The target is a thioredoxin from Bacteroidota.

Target sequence: MVQELTLDQFQQKVYNLSDANASSSLTYLGDKPAIVDFYASWCGPCRMVAPILEELAGEYEGKIVVYKVNTEKEPDLAAAFGIRSIPSILFIPMSGKPQMLQGAMPKDAFKKAIEEYLLK

Starting antibody Fv, with heavy (HC) and light (LC) chains each numbered sequentially: VH: QVQLQQSGPRLVRPSQTLSLTCAISGDSVSNPFVIWSWIRQSPSRGLEWLGRTYTGVRRVNDYAVSVKSRITVNPDTSRNQFTLQLNSVTPEDTALYYCARAIYRGKQVNGLVVEYWGQGTLVTVSS VL: QSALTQPASVSGSPGQSITISCTGTSSLVEYLDDVNWYQQHPDKAPKVLLYEVSKRASGVSSRFSGSKSGNTASLTISGLQAEDQADYHCSSPGENGSTVFGGGTKLTVL

Computed backbone of the complex, before any changes:
């Protein structure tokens, strides 16, 4: 199940953005690697990605967690992550730097990214 | 109260680098929710966006195509300021330069509004 | 860039209403819900009046209103006053993360 996050929920579950001076050393707050889908309701390619991520959330249950953020409702999150096109998909490993992939992609590409960035 | 105070030279020779500084009070250059920008104004071209820097988790810059090969915008956390460098200037770069604090307010993800402007620095490029 | 077109000048008398247009090329159609309007008095920096077509910035009089039809956004100033004499600029997002400004409109209050 892909969970939609507000700014407050994001800061409780993913990154506390009030630590802006430590942006290069932000500590991921979750206990599993994460995917965050930055989307908007008007975005056609975003609607193509959404069902793929629901499937992957089920297939990787217990190994990863999948979130989504509506950029129209959460402008501060869009700004903080420099979102300039959608969909933008953030991959957050348990350690190391998060990676952003831009644009819609097929399920196999998402699986490769999960294995490469999140699960080793 | 957010205020943007500009400084830098008013005369630059052709082929040199134009460097301007924007000092910020009432906010942090590291504020992840705002976007720091440079815009210039000339009689022939009006207002022209030059570039912006996002200083949040994902540190990125966007530059206008017209200056992309010559421009750099840098935040400086230690001095709470951000700078513009424009290389290899010509007389066509003569303009009134503004720094700006923008925020996201739109349907498009690059739907930015400039909330605060600096006082402006008139820069003349002449031999 | 000619992506946003504004009339060079507009004039009106005190008490009248005037409208300033901002017309985008077809490449900007999807961005025009994010048109902003800025007012600039002589020797001053611009200041935001409207954003997202019709939303007023804090402290801006309700005499300023905005609308959009097709690829044209409009700023309307009702009850024109001498202090409204200024340059008016529209802006929009553009392709590849850009910001586009119109050429500006000089409003003269006669």

All structures and binding effects described here are computed predictions, not measurements.

## Trial 1: HC V60W

With HC V60W, predicted binding deteriorates relative to the starting design, which remains the current lead. HC Val60, in CDR-H2, rests against target Arg84. The tryptophan variant cannot be placed reliably, so crowding by the larger ring is only a possible explanation.

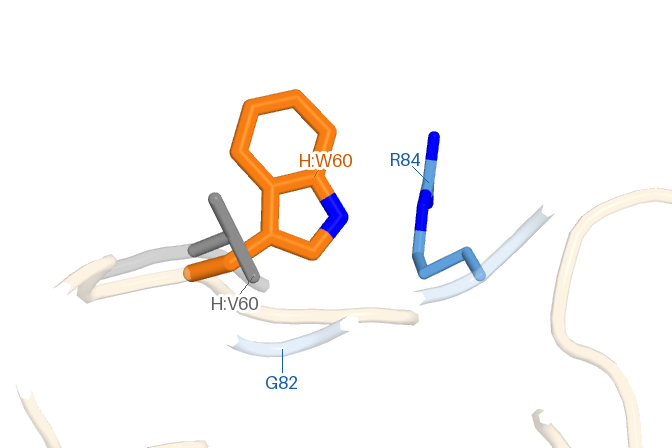
HC V60W near target Gly82 and Arg84, with the old side chain in gray, the new one in orange and target residues in blue. These views use one predicted model apiece and draw its polar contacts as dashes; only those that persist from model to model count as bonds in the text.

## Trial 2: HC F33I

For HC F33I, the prediction is much weaker binding. HC Phe33, in CDR-H1, lies against target Leu7, Leu17, Asp76 and Ala80. The variant's binding geometry is uncertain, but isoleucine probably cannot span this largely nonpolar patch as the ring does.

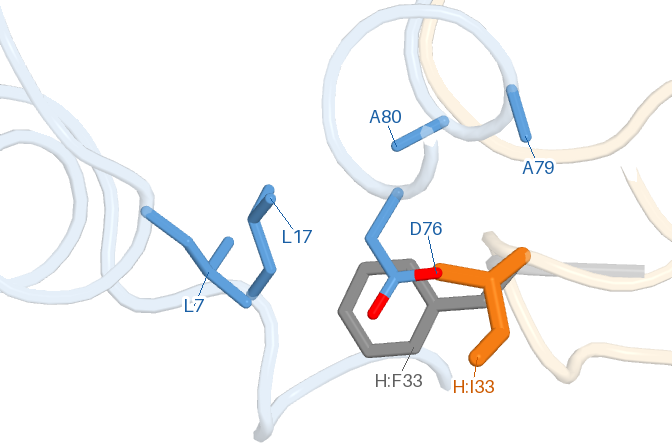
HC F33I, overlaid on the starting design's pose, with target Leu7, Leu17, Asp76 and Ala80.

## Trial 3: HC V57S

Carrying HC V57S, the binder is expected to attach far less firmly. HC Val57, in CDR-H2, contacts target Leu26 and Phe81 and forms a backbone-to-backbone hydrogen bond with target Ala80. No dependable structure emerges for the variant, though a small, polar serine would presumably give up the hydrophobic packing.

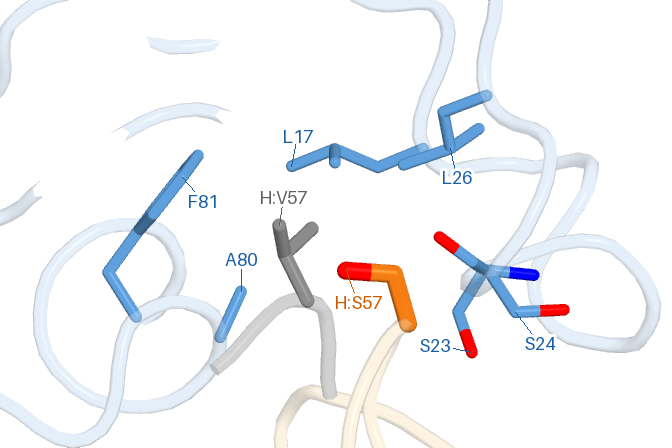
HC V57S, overlaid on the starting design's pose, with target Leu26, Ala80 and Phe81.

## Trial 4: HC V57L

Bearing HC V57L, the binder is predicted to bind far less strongly. Whether leucine keeps valine's contacts with target Leu26, Ala80 and Phe81 is unresolved. Since serine and leucine both fare badly, the site appears to need valine's compact, beta-branched shape as well as its hydrophobicity.

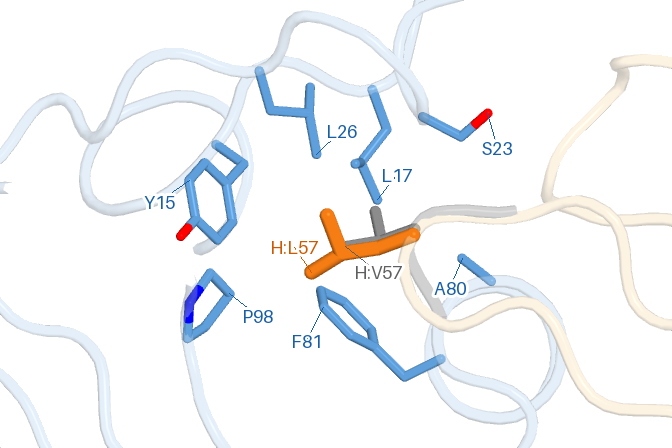
HC V57L with target Leu17, Leu26, Ala80 and Phe81.

## Trial 5: HC I103R

HC I103R is likely a large improvement in modelled binding, and the variant becomes the current lead. HC Ile103, in CDR-H3, has no consistent partner, whereas arginine forms a salt bridge with Asp76 on a target helix. The new charge pair plausibly explains the gain, despite a lost contact between HC Val109 and target Ser85.

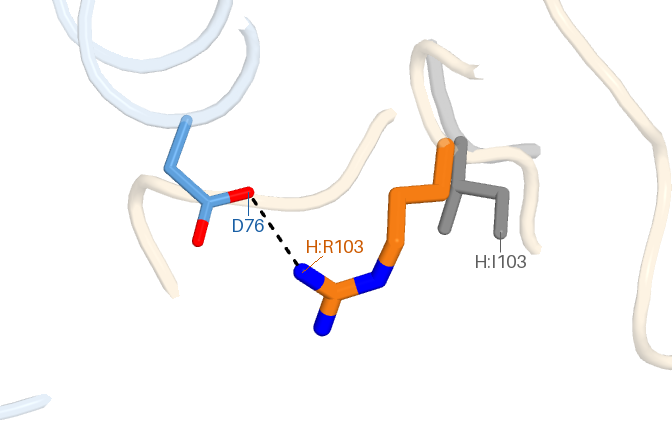
HC I103R with target Asp76.

## Trial 6: HC F33I

If HC F33I is applied to the new lead, predicted binding goes down sharply. Isoleucine still touches target Asp76 but loses Leu7, Leu17 and Ala80, supporting the idea that the ring's reach matters. HC Tyr104 also loses its contact with target Ala79 and its hydrogen bond to target Ile83, although HC Val109 regains target Ser85.

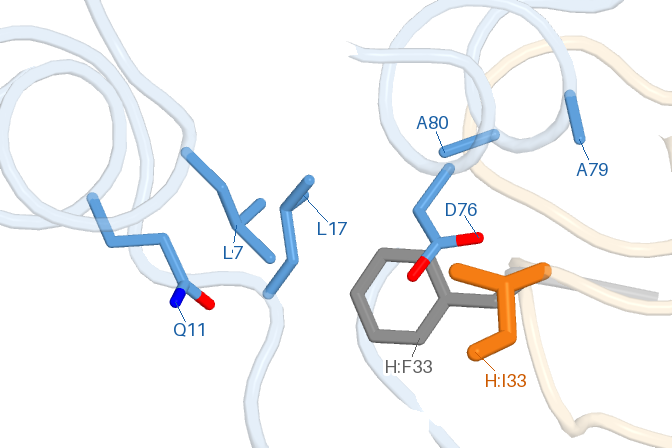
HC F33I with target Leu7, Leu17, Asp76 and Ala80.

## Trial 7: HC G56D

With HC G56D, computed binding deteriorates greatly versus the current lead. HC Gly56, in CDR-H2, only grazes target Ser23 and Ala80, and the variant's placement is unreliable. The loop may lack room for a side chain here, or need a backbone shape that favors glycine.

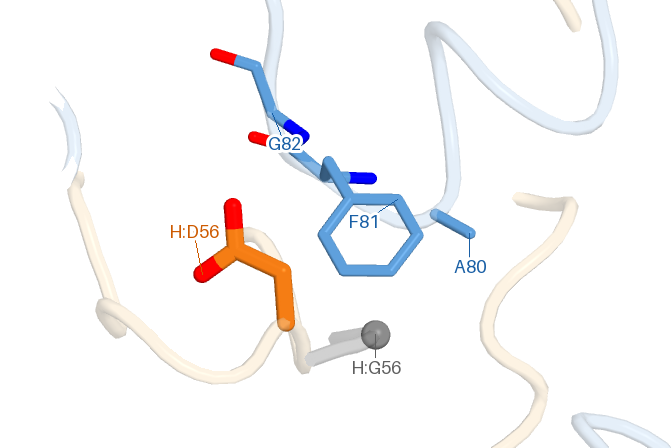
HC G56D with target Ala80, Phe81 and Gly82.

## Trial 8: HC R103Y

For HC R103Y, the prediction is weaker binding. Tyrosine gives up the salt bridge to target Asp76 and finds no stable replacement, while HC Phe33 loses target Leu7. Added contacts from HC Lys107 to target Trp42 and HC Val109 to target Ser85 do not compensate. With both isoleucine and tyrosine trailing arginine, positive charge appears to be what counts.

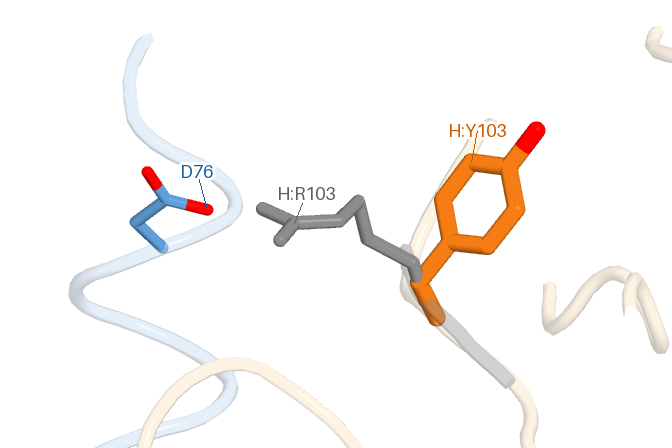
HC R103Y with target Asp76.

## Trial 9: HC G56L

Carrying HC G56L, the binder is expected to attach much less firmly. Glycine's marginal contacts with target Ser23 and Ala80 do not explain so large a loss, and leucine's cannot be assigned. As charged and nonpolar replacements both suffer, glycine's small size or backbone freedom is probably required.

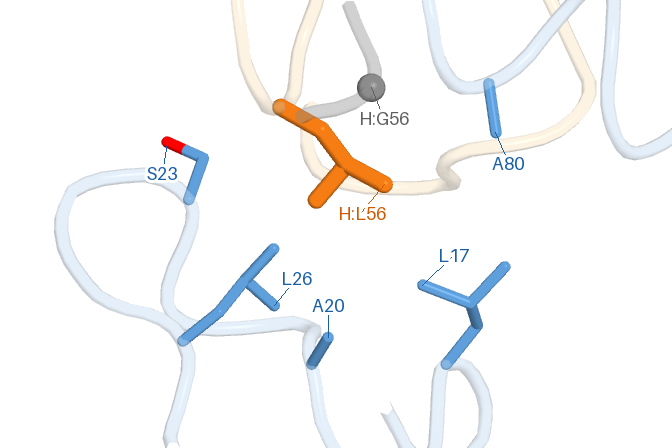
HC G56L with target Leu17, Ser23, Leu26 and Ala80.

## Trial 10: HC R58K

Bearing HC R58K, the binder is predicted to bind less strongly. HC Arg58, in CDR-H2, hydrogen-bonds to the backbone of target Phe81 and Gly82 and leans on Phe81 and Met100, though it sits near the like charge of target Arg84. Lysine makes no lasting contact, and a hydrogen bond from HC Arg59 to target Ser23 also disappears. Charge alone seems unable to replace arginine's broad, flat guanidinium group.

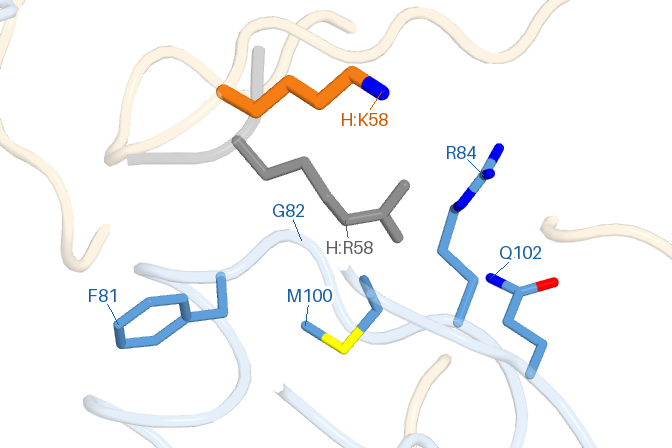
HC R58K with target Phe81, Gly82, Arg84 and Met100.

## Trial 11: HC S30A

HC S30A is likely neutral for modelled binding and is not carried forward. HC Ser30, in CDR-H1, brushes target Ala20 and Asn21, while alanine brushes only Asn21. The hydrogen bond from HC Arg59 to target Ser23 is also lost, suggesting that these loop contacts contribute little.

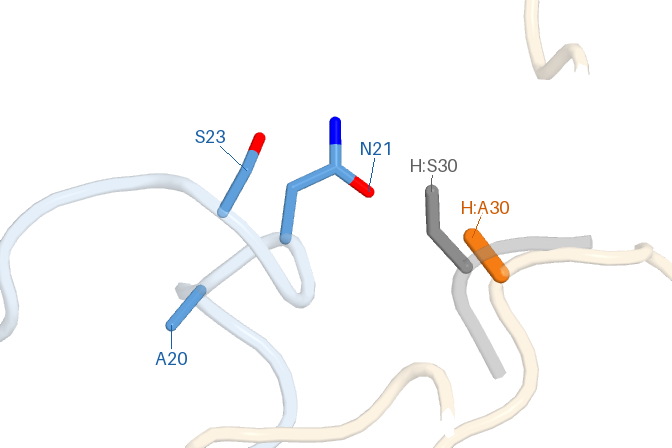
HC S30A with target Ala20, Asn21 and Ser23.

## Trial 12: HC N31W

If HC N31W is applied, predicted binding goes down. HC Asn31, in CDR-H1, has a faint contact with target Ala20, and tryptophan has no persistent one. HC Val109 meanwhile picks up target Ser85. These small changes do not explain the decline.

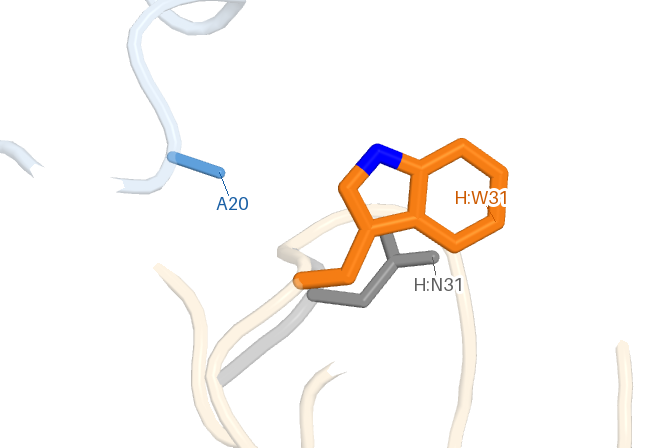
HC N31W with target Ala20.

## Trial 13: HC R58F

With HC R58F, computed binding improves, and the mutation joins HC I103R in the current lead. Phenylalanine forfeits arginine's hydrogen bonds but keeps target Phe81 and Met100 and adds Leu90 and Pro98. Fuller coverage of this hydrophobic patch probably drives the gain, perhaps helped by removing a positive charge near target Arg84. Elsewhere, HC Val109 regains target Ser85, HC Arg59 loses its bond to target Ser23, and HC Asp62 no longer presses against target Arg84.

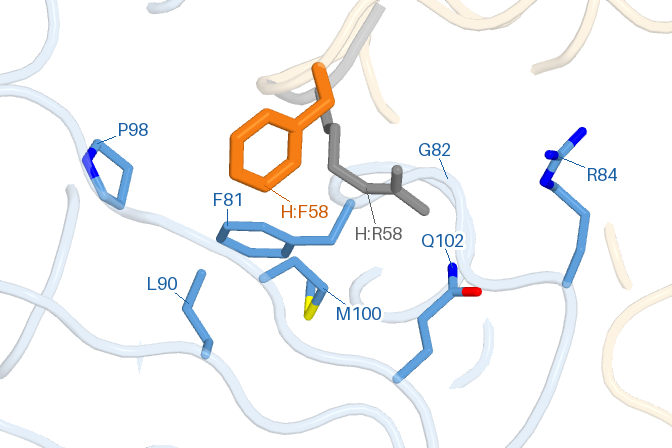
HC R58F with target Phe81, Arg84, Leu90, Pro98 and Met100.

## Trial 14: HC F58S

For HC F58S, the prediction is weaker binding. Serine retains none of the ring's contacts with target Phe81, Leu90, Pro98 and Met100. Because serine is also uncharged, phenylalanine's advantage over it most likely comes from nonpolar packing.

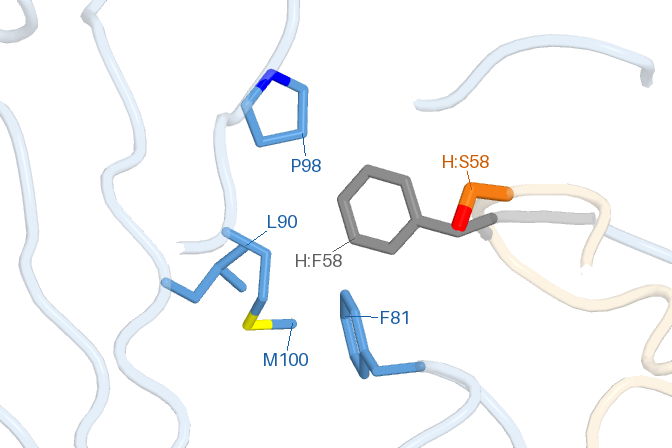
HC F58S with target Phe81, Leu90, Pro98 and Met100.

## Trial 15: HC Y104I

Carrying HC Y104I, the binder is expected to attach more firmly, and this variant becomes the current lead. In CDR-H3, both side chains sit against the helical target residues Pro75, Ala78 and Ala79, but isoleucine lacks tyrosine's hydrogen bond to the backbone of target Ile83. The contacts alone do not explain the gain, though a smaller aliphatic group may fit this nonpolar surface better.

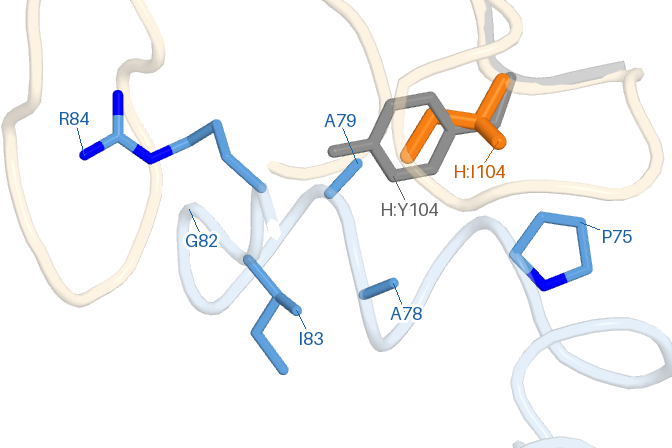
HC Y104I with target Pro75, Ala78, Ala79 and Ile83.

## Trial 16: HC V109W

Bearing HC V109W, the binder is predicted to bind less strongly. HC Val109, in CDR-H3, nestles among target Thr71, Ile83, Arg84 and Ser85. Tryptophan keeps only Arg84, adding a hydrogen bond to its backbone. HC Tyr54 loses its packing against target Arg84, as does HC Lys107 against target Trp42, suggesting that the bulky ring disturbs the surrounding fit.

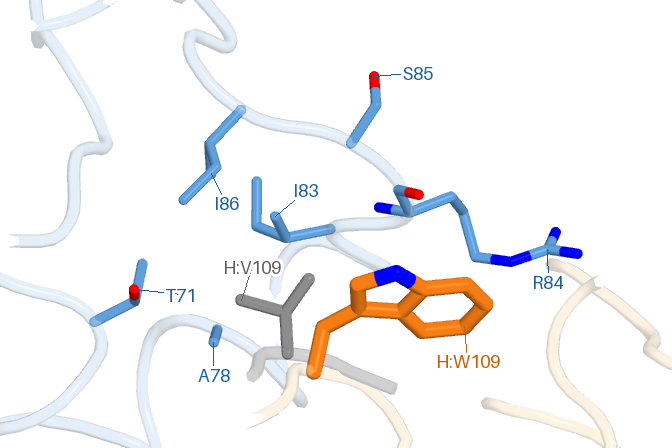
HC V109W with target Thr71, Ile83, Arg84 and Ser85.

## Final design and target preferences

The best design carries HC R58F, I103R and Y104I, with LC unchanged. It is predicted to bind far better than the starting design, and its interface is modelled with confidence.

Final sequence: VH: QVQLQQSGPRLVRPSQTLSLTCAISGDSVSNPFVIWSWIRQSPSRGLEWLGRTYTGVFRVNDYAVSVKSRITVNPDTSRNQFTLQLNSVTPEDTALYYCARARIRGKQVNGLVVEYWGQGTLVTVSS VL: QSALTQPASVSGSPGQSITISCTGTSSLVEYLDDVNWYQQHPDKAPKVLLYEVSKRASGVSSRFSGSKSGNTASLTISGLQAEDQADYHCSSPGENGSTVFGGGTKLTVL

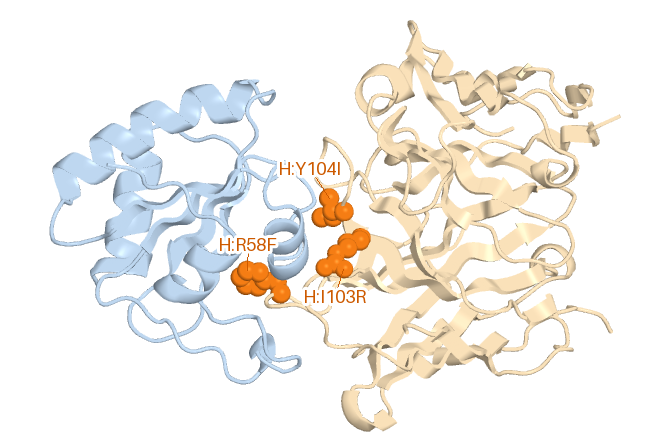
The final complex, with the target in pale blue, the binder in pale orange and the side chains from HC R58F, I103R and Y104I as orange spheres.

The predictions favor an HC interface built on closely fitted nonpolar side chains. Aromatic rings suit HC 33, against target Leu7, Leu17 and Ala80, and HC 58, against target Phe81, Leu90, Pro98 and Met100. Compact, beta-branched residues suit HC 57 (valine, by target Leu26 and Phe81), HC 104 (isoleucine, by target Pro75, Ala78 and Ala79) and HC 109 (valine, by target Thr71 and Ile83).

Among polar contacts, they favor arginine at HC 103 to pair with target Asp76. The best design also retains a salt bridge from HC Asp62 to target Arg84 and backbone hydrogen bonds from HC Pro32 and Val57 to target Ala80, although no trial isolates these.

The predictions argue against replacing HC Gly56, exchanging HC Val57 for serine or leucine, removing the rings at HC 33 and 58 or the charge at HC 103, and placing tryptophan at HC 31, 60 or 109.